# Fitting a nanobody to ribosomal protein uS11

Our starting design was a nanobody modelled across the strands and neighbouring loops of its target, small ribosomal subunit protein uS11.

Target sequence: MAKDATRIRRRERKNIASGIAHVNSSFNNTTITITDAQGNAIAWSSAGTMGFKGSRKSTPYAAQVAAEDVAKKAQEHGMRTLEVEVAGPGSGRESALRALQAAGFTVTSIRDVTTIPHNGCRPRKRRRV

Starting nanobody: QLQLVESGGGLVQAGGSMRLSCAASGFTNIEYMGWHRQAPGKQRELVAKIWDGWTRYDDSVKGRFTISRDNTKNTVYLQMNSLKVEDTAVYYCAAVEPRGDEPYQYWGQGTQVTVSS

The two are predicted to dock like this:
């Protein structure tokens, strides 16, 4: 039977103490979704909704701003503890993580689920132009 | 009208394979899609999700299940190999599409996967 297309009823409750932050740093935007442990979305923010345009939506600062916004929203549900998953080619993944920590979350794990750019290549050594 | 249409579930023997499909229609800006499952007496759990080609799997299915997406059709697939009795569950397709600053999450009806020994 199909689930209703409305918002998740369980996510309207306060006192969701732990969850998962999904940081997606795509080519065109940085988005952050916070879910409960079962994967139900409870809060979302993006560089676009914070006013960034074009390629600046995947910058470290845009990621920081989006993370600060989503952190505030999740804290309104009582959330204190996060697992963090980061994905995508954008440069703001670390800044988003640091912003979540700075907002006061206890980060219990960090997973980098970016799998495509690393297959068949050794980690790139730092090179200067 | 927003729809998630699942297909591919059924009965399969342990060690076998099965492919689930989920077609999304009416969506304009899906953040990610994925599969969850709920076994009898257990809470629903994430199985796999996909964003712009990036994937994440629950540890219990890594190496056996593969999620993929056909962006031209807004369709996500779950290839399930080396199936175990423990994989028996109702499998739900999910899509997250933000509207403004709210994360709307949509679910399919679920499809039963039964793995017999």
């Amino acid at each position: 039977m199909a689930k209703d297309a409305t918002r998740i009823r369980r996510r309207e409750r306060k006192n969701i103490a732990s969850g998962i932050a999904h940081v997606n740093s795509s080519f065109n935007n940085t988005t952050i979704t916070i879910t409960d442990a079962q994967g139900n979305a409870i809060a979302w923010s993006s560089a676009g909704t914070m006013g960034f345009k074009g390629s600046r939506k995947s910058t470290p600062y845009a990621a920081q701003v989006a993370a600060e916004d989503v952190a505030k929203k999740a804290q309104e549900h009582g959330m204190r503890t996060l697992e963090v998953e980061v994905a995508g080619p954008g440069s703001g993944r670390e800044s988003a993580l640091r912003a979540l920590q700075a907002a006061g979350f206890t980060v219990t794990s960090i997973r980098d689920v970016t799998t495509i750019p690393h297959n068949g290549c050794r980690p790139r050594k730092r090179r200067r132009v | 009208q927003l729809q998630l249409v699942e297909s591919g579930g059924g009965l399969v023997q342990a060690g076998g394979s099965m492919r689930l499909s989920c077609a999304a229609s009416g969506f304009t800006n899906i953040e990610y899609m994925g599969w969850h499952r709920q076994a009898p007496g257990k809470q629903r759990e994430l199985v796999a999700k996909i964003w712009d080609g990036w994937t994440r799997y629950d540890d219990s299915v890594k190496g056996r299940f593969t999620i993929s997406r056909d962006n031209t059709k807004n369709t996500v697939y779950l290839q399930m190999n080396s199936l175990k009795v423990e994989d028996t569950a109702v499998y739900y397709c999910a899509a997250v599409e933000p509207r403004g600053d709210e994360p709307y999450q949509y679910w399919g009806q679920g499809t039963q996967v039964t793995v017999s020994s």

All structures and outcomes here came from computational predictions of the interface, not from measurements. Numbering runs sequentially along each chain, without an antibody scheme.

In CDR1, E31 and Y32 rested on target T31 and T33. In CDR2, W51 and W54 flanked target A87, while K49 hydrogen-bonded to target H22 and R56 paired with target E85. CDR3 set P98 and P103 against target W44, and the framework reached target Q38 and R111.

Each mutant was compared with its parent, the best design up to that point.

## T55A

We began in CDR2, where T55 only grazed target V113. With alanine there, the mutant was predicted to bind better and became the parent. The pose shifted, A55 formed a backbone-to-backbone hydrogen bond with target T114, and binder W54 reached target T115. Removing a branched side chain may have let the backbones approach.

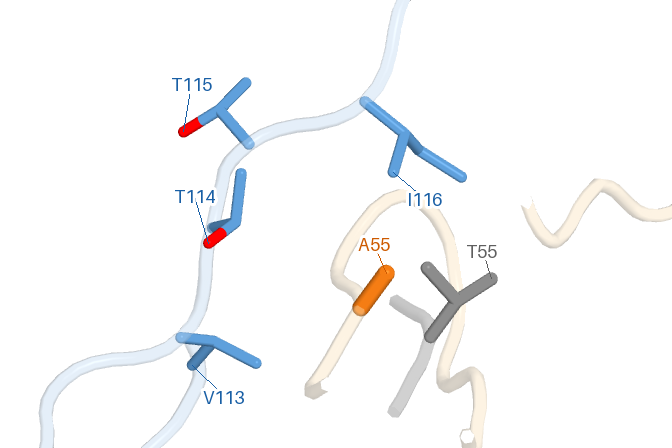
T55A beside target V113, T114, T115 and I116, with the old side chain gray, the new one orange and target residues blue. Only one of the repeated predictions is pictured each time, with dashes for its possible hydrogen bonds; some don't hold up in repeat predictions, and the text doesn't count them.

## Y106H

Y106 in CDR3 leaned on target A5. Histidine made predicted affinity far lower, and the parent stayed. No reliable pose emerged, so we could only suspect that the smaller, more polar ring replaced tyrosine's packing poorly.

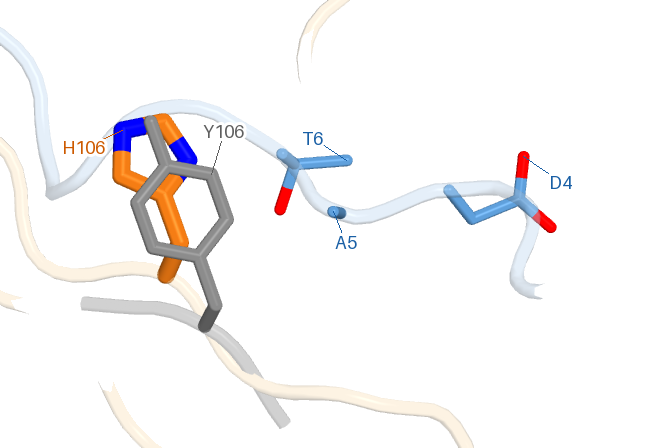
Y106H near target D4, A5 and T6.

## W51Y and Q105T

W51 in CDR2 touched target H22, N24, A87 and V113. Q105 in CDR3 lay against target N40 and A41, hydrogen-bonding to the latter's backbone. Together, the substitutions were expected to help, and both were carried forward.

In a shifted pose, Y51 retained target N24 and A87, T105 bonded to the backbone of target G39 and A41, and binder W107 gained a bond to target N40. The short threonine may have suited this loop, though neither substitution was tested alone.

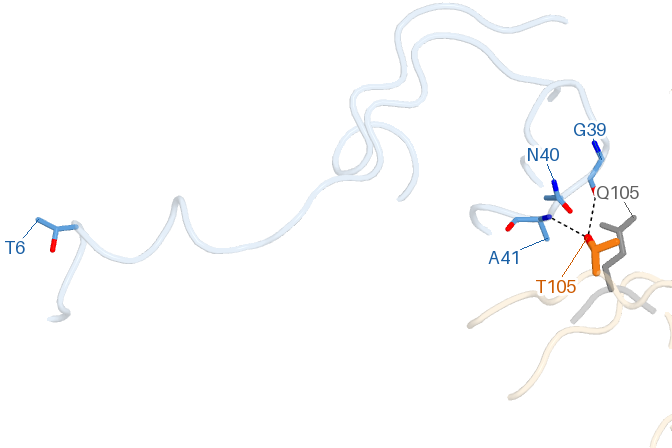
Q105T with target G39, N40 and A41.

## E31Q

E31 in CDR1 hydrogen-bonded to target T31 and W44. Swapping its carboxylate for a neutral amide lowered predicted affinity, so glutamate remained. Q31 held on to target W44 but lost T31, suggesting that the bond to that threonine mattered.

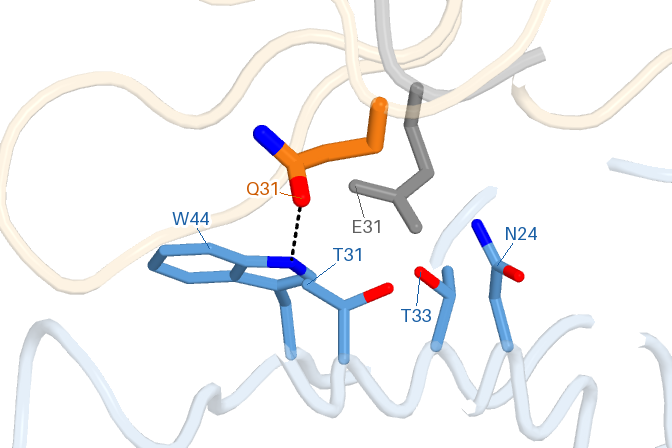
E31Q among target N24, T31, T33 and W44.

## Y32F and Y51W

By now, Y32 in CDR1 sat against target H22, and Y51 in CDR2 against target N24 and A87. This mutant removed the first ring's hydroxyl and returned the second to tryptophan. It was predicted to bind far better and became the parent.

F32 contacted target H22 and T33, while W51 extended its reach to target S25 and S26. A less polar ring beside a broader one plausibly covered these strands more snugly, but the credit belonged to the pair.

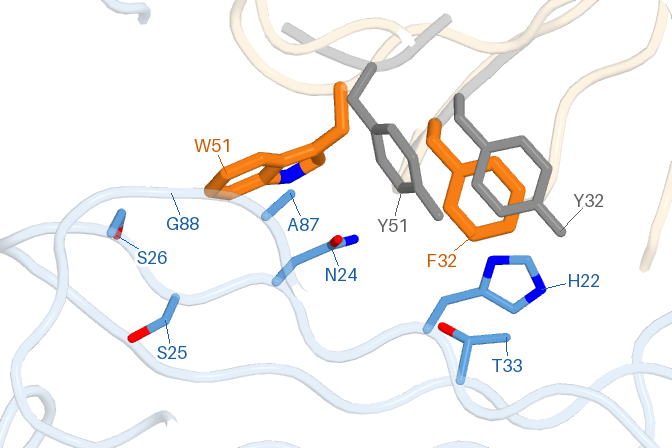
Y32F and Y51W with target H22, N24, S25, S26, T33 and A87.

## D52G and G53N

These CDR2 residues sat at the fringe, D52 brushing target P123 and G53 brushing target C121 and P123. The mutant was predicted to bind worse and was dropped.

N53 gained a backbone hydrogen bond with target I116, but the pose moved, separating binder K49 from target H22 and breaking binder D59's salt bridge with target R111. Relocating a flexible glycine may have reshaped the loop.

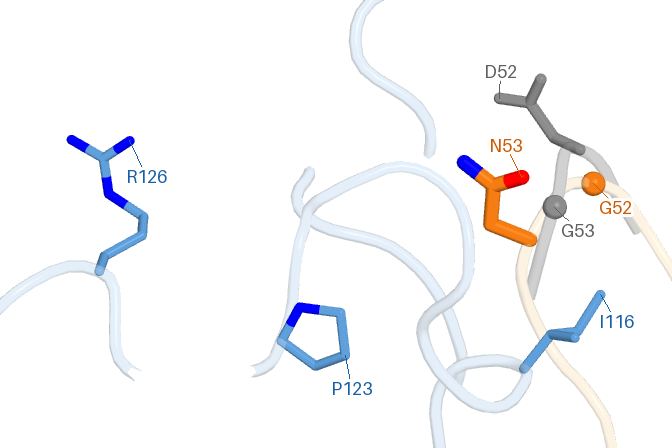
D52G and G53N near target I116, P123 and R126.

## G53E and P98V

Next, the peripheral binder G53 became glutamate, and P98, which met target W44 from CDR3, became valine. Predicted affinity was essentially unchanged, and the parent stood. E53 scarcely reached target I116, while V98 kept the W44 contact. One compact nonpolar side chain apparently stood in for another.

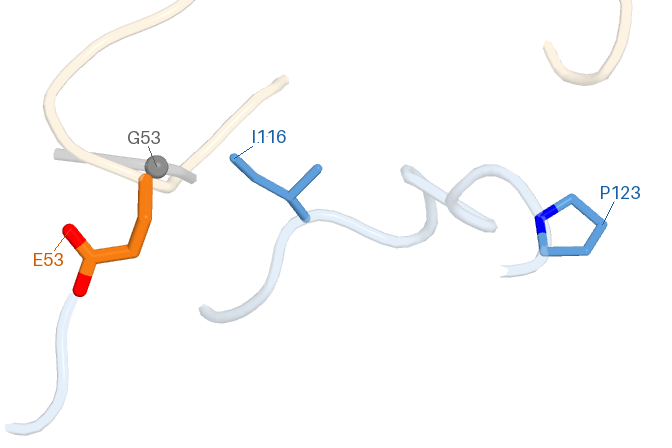
G53E near target I116 and P123.

## G53E and P103N

Here G53E came with a substitution at CDR3's P103, which nestled against target A41, I42, A43 and W44. This combination was expected to hurt greatly and was not kept.

There was no trustworthy pose to inspect. Since G53E had been tolerated alongside P98V, suspicion fell on placing a polar asparagine against a largely nonpolar patch.

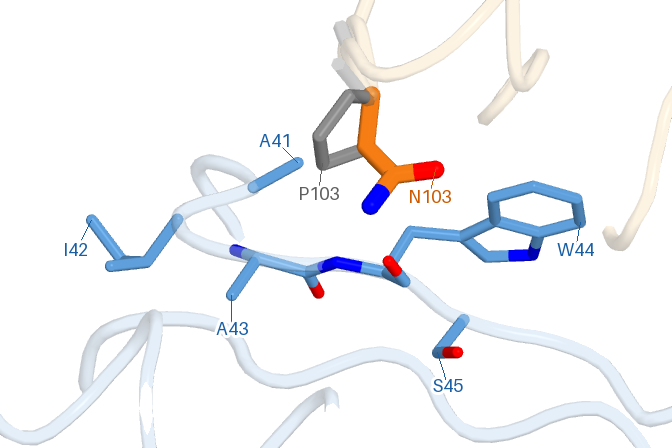
P103N, overlaid on the parent's pose, with target A41, I42, A43 and W44.

## P98V and P103A

Both binder prolines facing target W44 were then replaced. The mutant was predicted to bind about as well as the parent, which stayed.

V98 and A103 still touched target W44 in a shifted pose, although alanine covered less of the strand. New contacts, including a hydrogen bond from binder D52 to target N24, may have offset the losses.

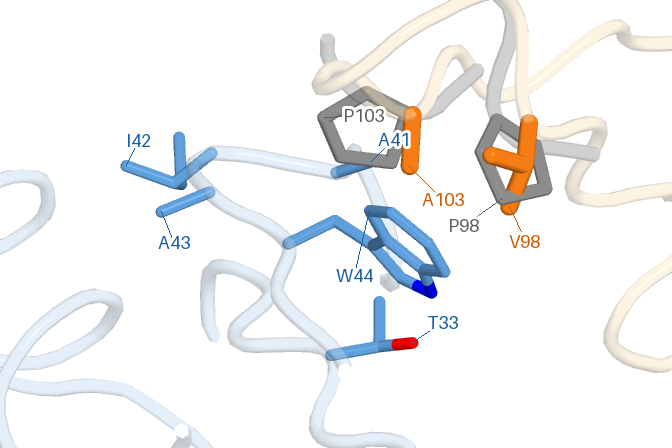
P98V and P103A beside target A41, I42, A43 and W44.

## D52N and P98A

Binder D52 made only glancing contact with target P123, while P98 rested on target W44. Predicted affinity fell with these substitutions, and neither was retained.

N52 hydrogen-bonded to target N24 and A98 still met W44, but packing was lost between binder E31 and target T31, and between binder W54 and target P89. The contacts did not reveal which substitution was responsible.

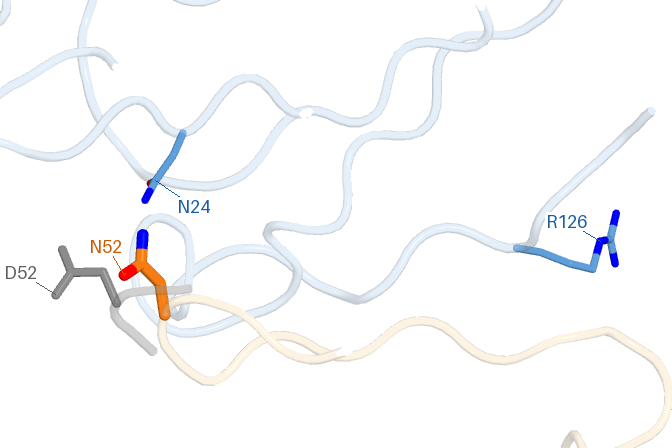
D52N with target N24 and R126.

## W54L and P103S

W54 in CDR2 spanned target A87, G88, P89, V113 and T114, and P103 in CDR3 covered target A41 through W44. The mutant was predicted to bind far worse, leaving the parent in place.

As the pose shifted, L54 merely skimmed the target and S103 kept only target W44. Leucine was probably too small to bridge the loops that tryptophan had covered, though the polar serine may have contributed.

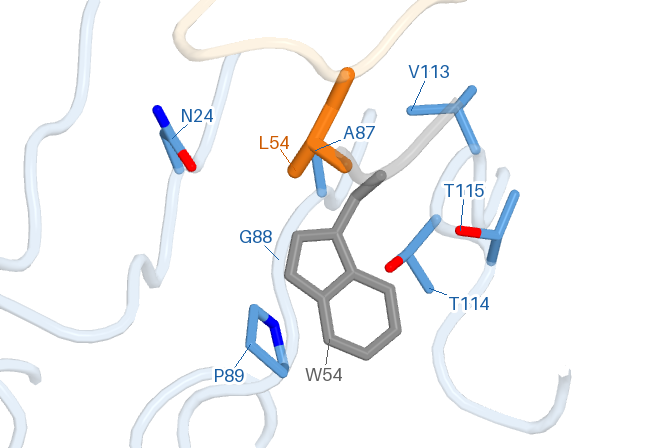
W54L with target A87, G88, P89, V113 and T114.

## P98K

On its own, binder P98 became lysine beside target W44. Predicted affinity dropped sharply, so proline stayed.

K98 still lay on that ring, but the pose moved and binder R99 came close to target R7. Repulsion between those arginines, or the cost of a charge at a nonpolar contact, could explain why lysine fared so differently from valine.

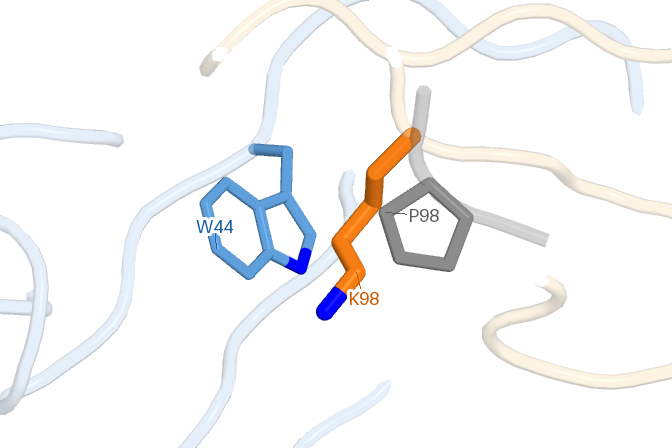
P98K beside target W44.

## D52Y and D101Y

Two lightly engaged aspartates became tyrosines: D52 in CDR2, near target P123, and D101 in CDR3, near target W44 and K73. The pair was expected to hurt badly and was discarded.

Y52 found target N24, and Y101 found target T49 and K73. However, the pose shifted, costing contacts with target T31, Q38 and P89. The bulky rings may have nudged the nanobody off its established footing.

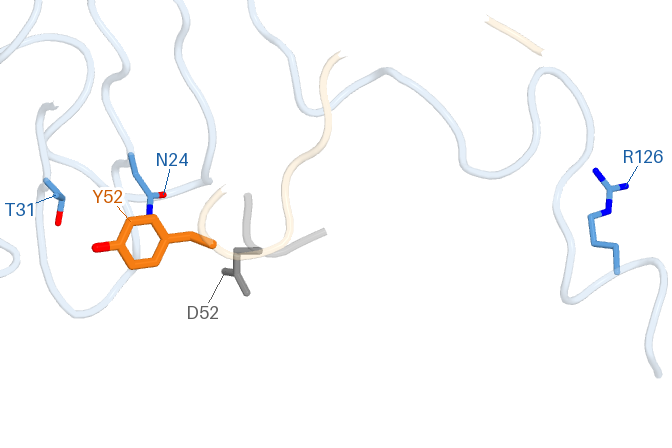
D52Y near target N24, T31 and R126.

## A55Q and V96S

A55 in CDR2 lightly touched target V113 through T115, as V96 in CDR3 did target T33 and A41. With both made polar, predicted affinity was far lower, and the parent was retained.

The complex could not be modelled with confidence. Glutamine might have crowded the target loop, or serine might have unsettled the base of CDR3.

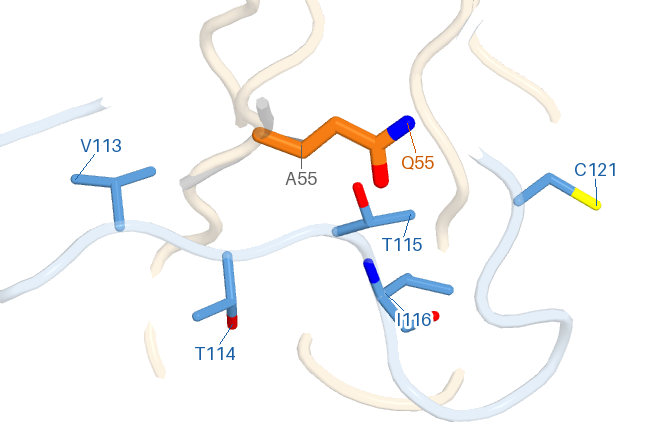
A55Q, overlaid on the parent's pose, beside target V113, T114, T115 and I116.

## K49Q and W51L

In CDR2, K49 hydrogen-bonded to target H22 and formed a salt bridge with target E85, while W51 covered target N24, S25, S26 and A87. This mutant was predicted to bind much worse and went no further.

Its placement was uncertain. Losing both a charge pair and a broad aromatic surface offered a plausible explanation, with their shares unresolved.

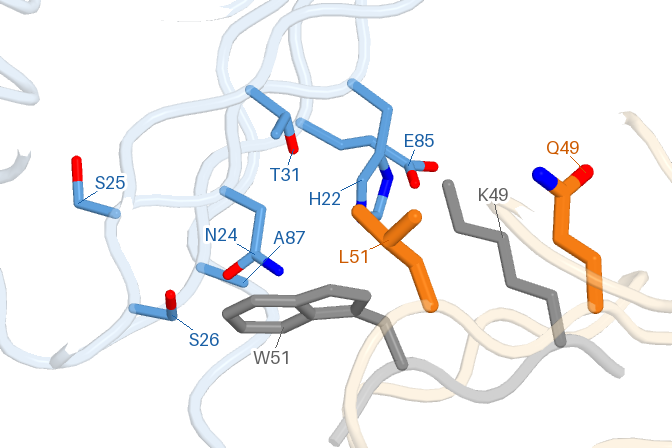
K49Q and W51L with target H22, N24, S25, S26, E85 and A87.

## E31D and Y57W

Binder E31 now hydrogen-bonded to target N24, T31 and W44, whereas Y57 in CDR2 had no lasting target contact. The substitutions brought a large fall in predicted affinity and were left behind.

W57 reached target T114 and I116, but D31 traded glutamate's partners for target T33. Aspartate seemed too short to maintain the network, although the added tryptophan could also have been costly.

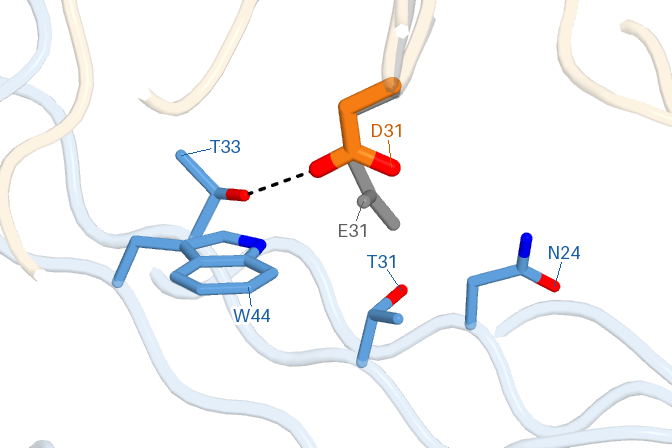
E31D among target N24, T31, T33 and W44.

## E31Q with F32 and W51 in place

Glutamine again replaced binder E31, this time in a parent where it bonded to target N24 as well as T31 and W44. The mutant was predicted to bind far worse, and glutamate stayed.

The pose shifted and Q31 retained only target W44. The penalty was perhaps larger than before because there was a richer network to lose.

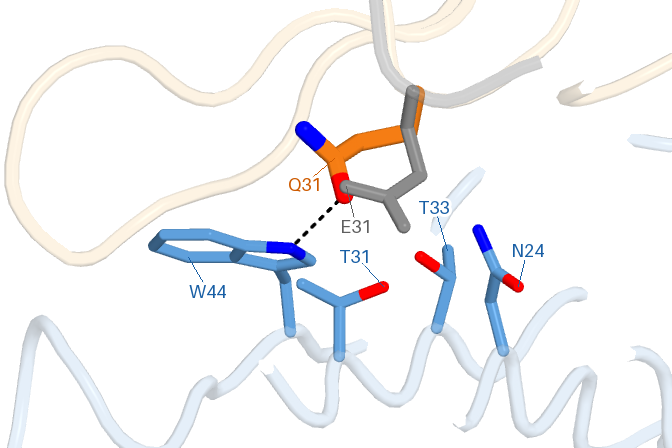
E31Q beside target N24, T31, T33 and W44.

## The best design: Y32F, T55A and Q105T

The best design overall was: QLQLVESGGGLVQAGGSMRLSCAASGFTNIEFMGWHRQAPGKQRELVAKIWDGWARYDDSVKGRFTISRDNTKNTVYLQMNSLKVEDTAVYYCAAVEPRGDEPYTYWGQGTQVTVSS

It carried Y32F, T55A and Q105T, with position 51 back at its original tryptophan. It was predicted to bind far better than the start, with moderate confidence in the modelled interface.

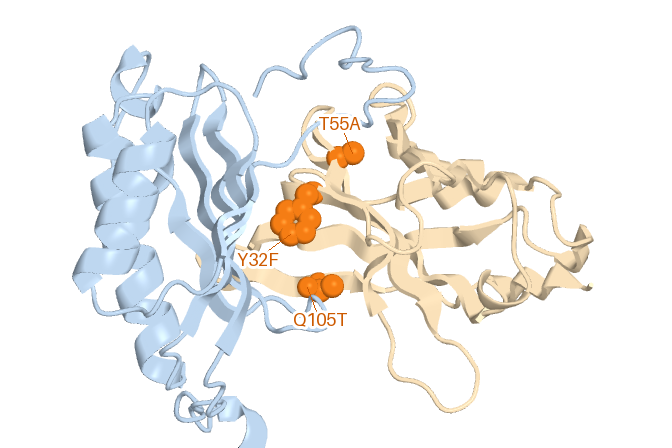
The whole final complex, with the target pale blue, the binder pale orange and the side chains of F32, A55 and T105 as orange spheres.

## What uS11 wanted from a binder

Around target H22, N24 and T31, the predictions favored glutamate at binder position 31, apparently for both charge and reach, alongside phenylalanine at 32 and tryptophan at 51. The favored design also spread W54 across the target loops at P89 and V113, and matched charges: binder K49 and R56 with target E85, and binder D59 with target R111.

Elsewhere, the predictions favored compact binder side chains: alanine at 55, threonine at 105 against the target's G39 to A41 backbone, and proline or a small nonpolar residue at 98 and 103, facing target W44.

Single substitutions argued against glutamine at binder position 31, lysine at 98 and histidine at 106. Paired substitutions argued, less decisively, against shrinking the CDR2 tryptophans to leucine, neutralizing K49, replacing D52 or making 103 polar. New contacts at the rim were seldom predicted to repay the loss of established ones.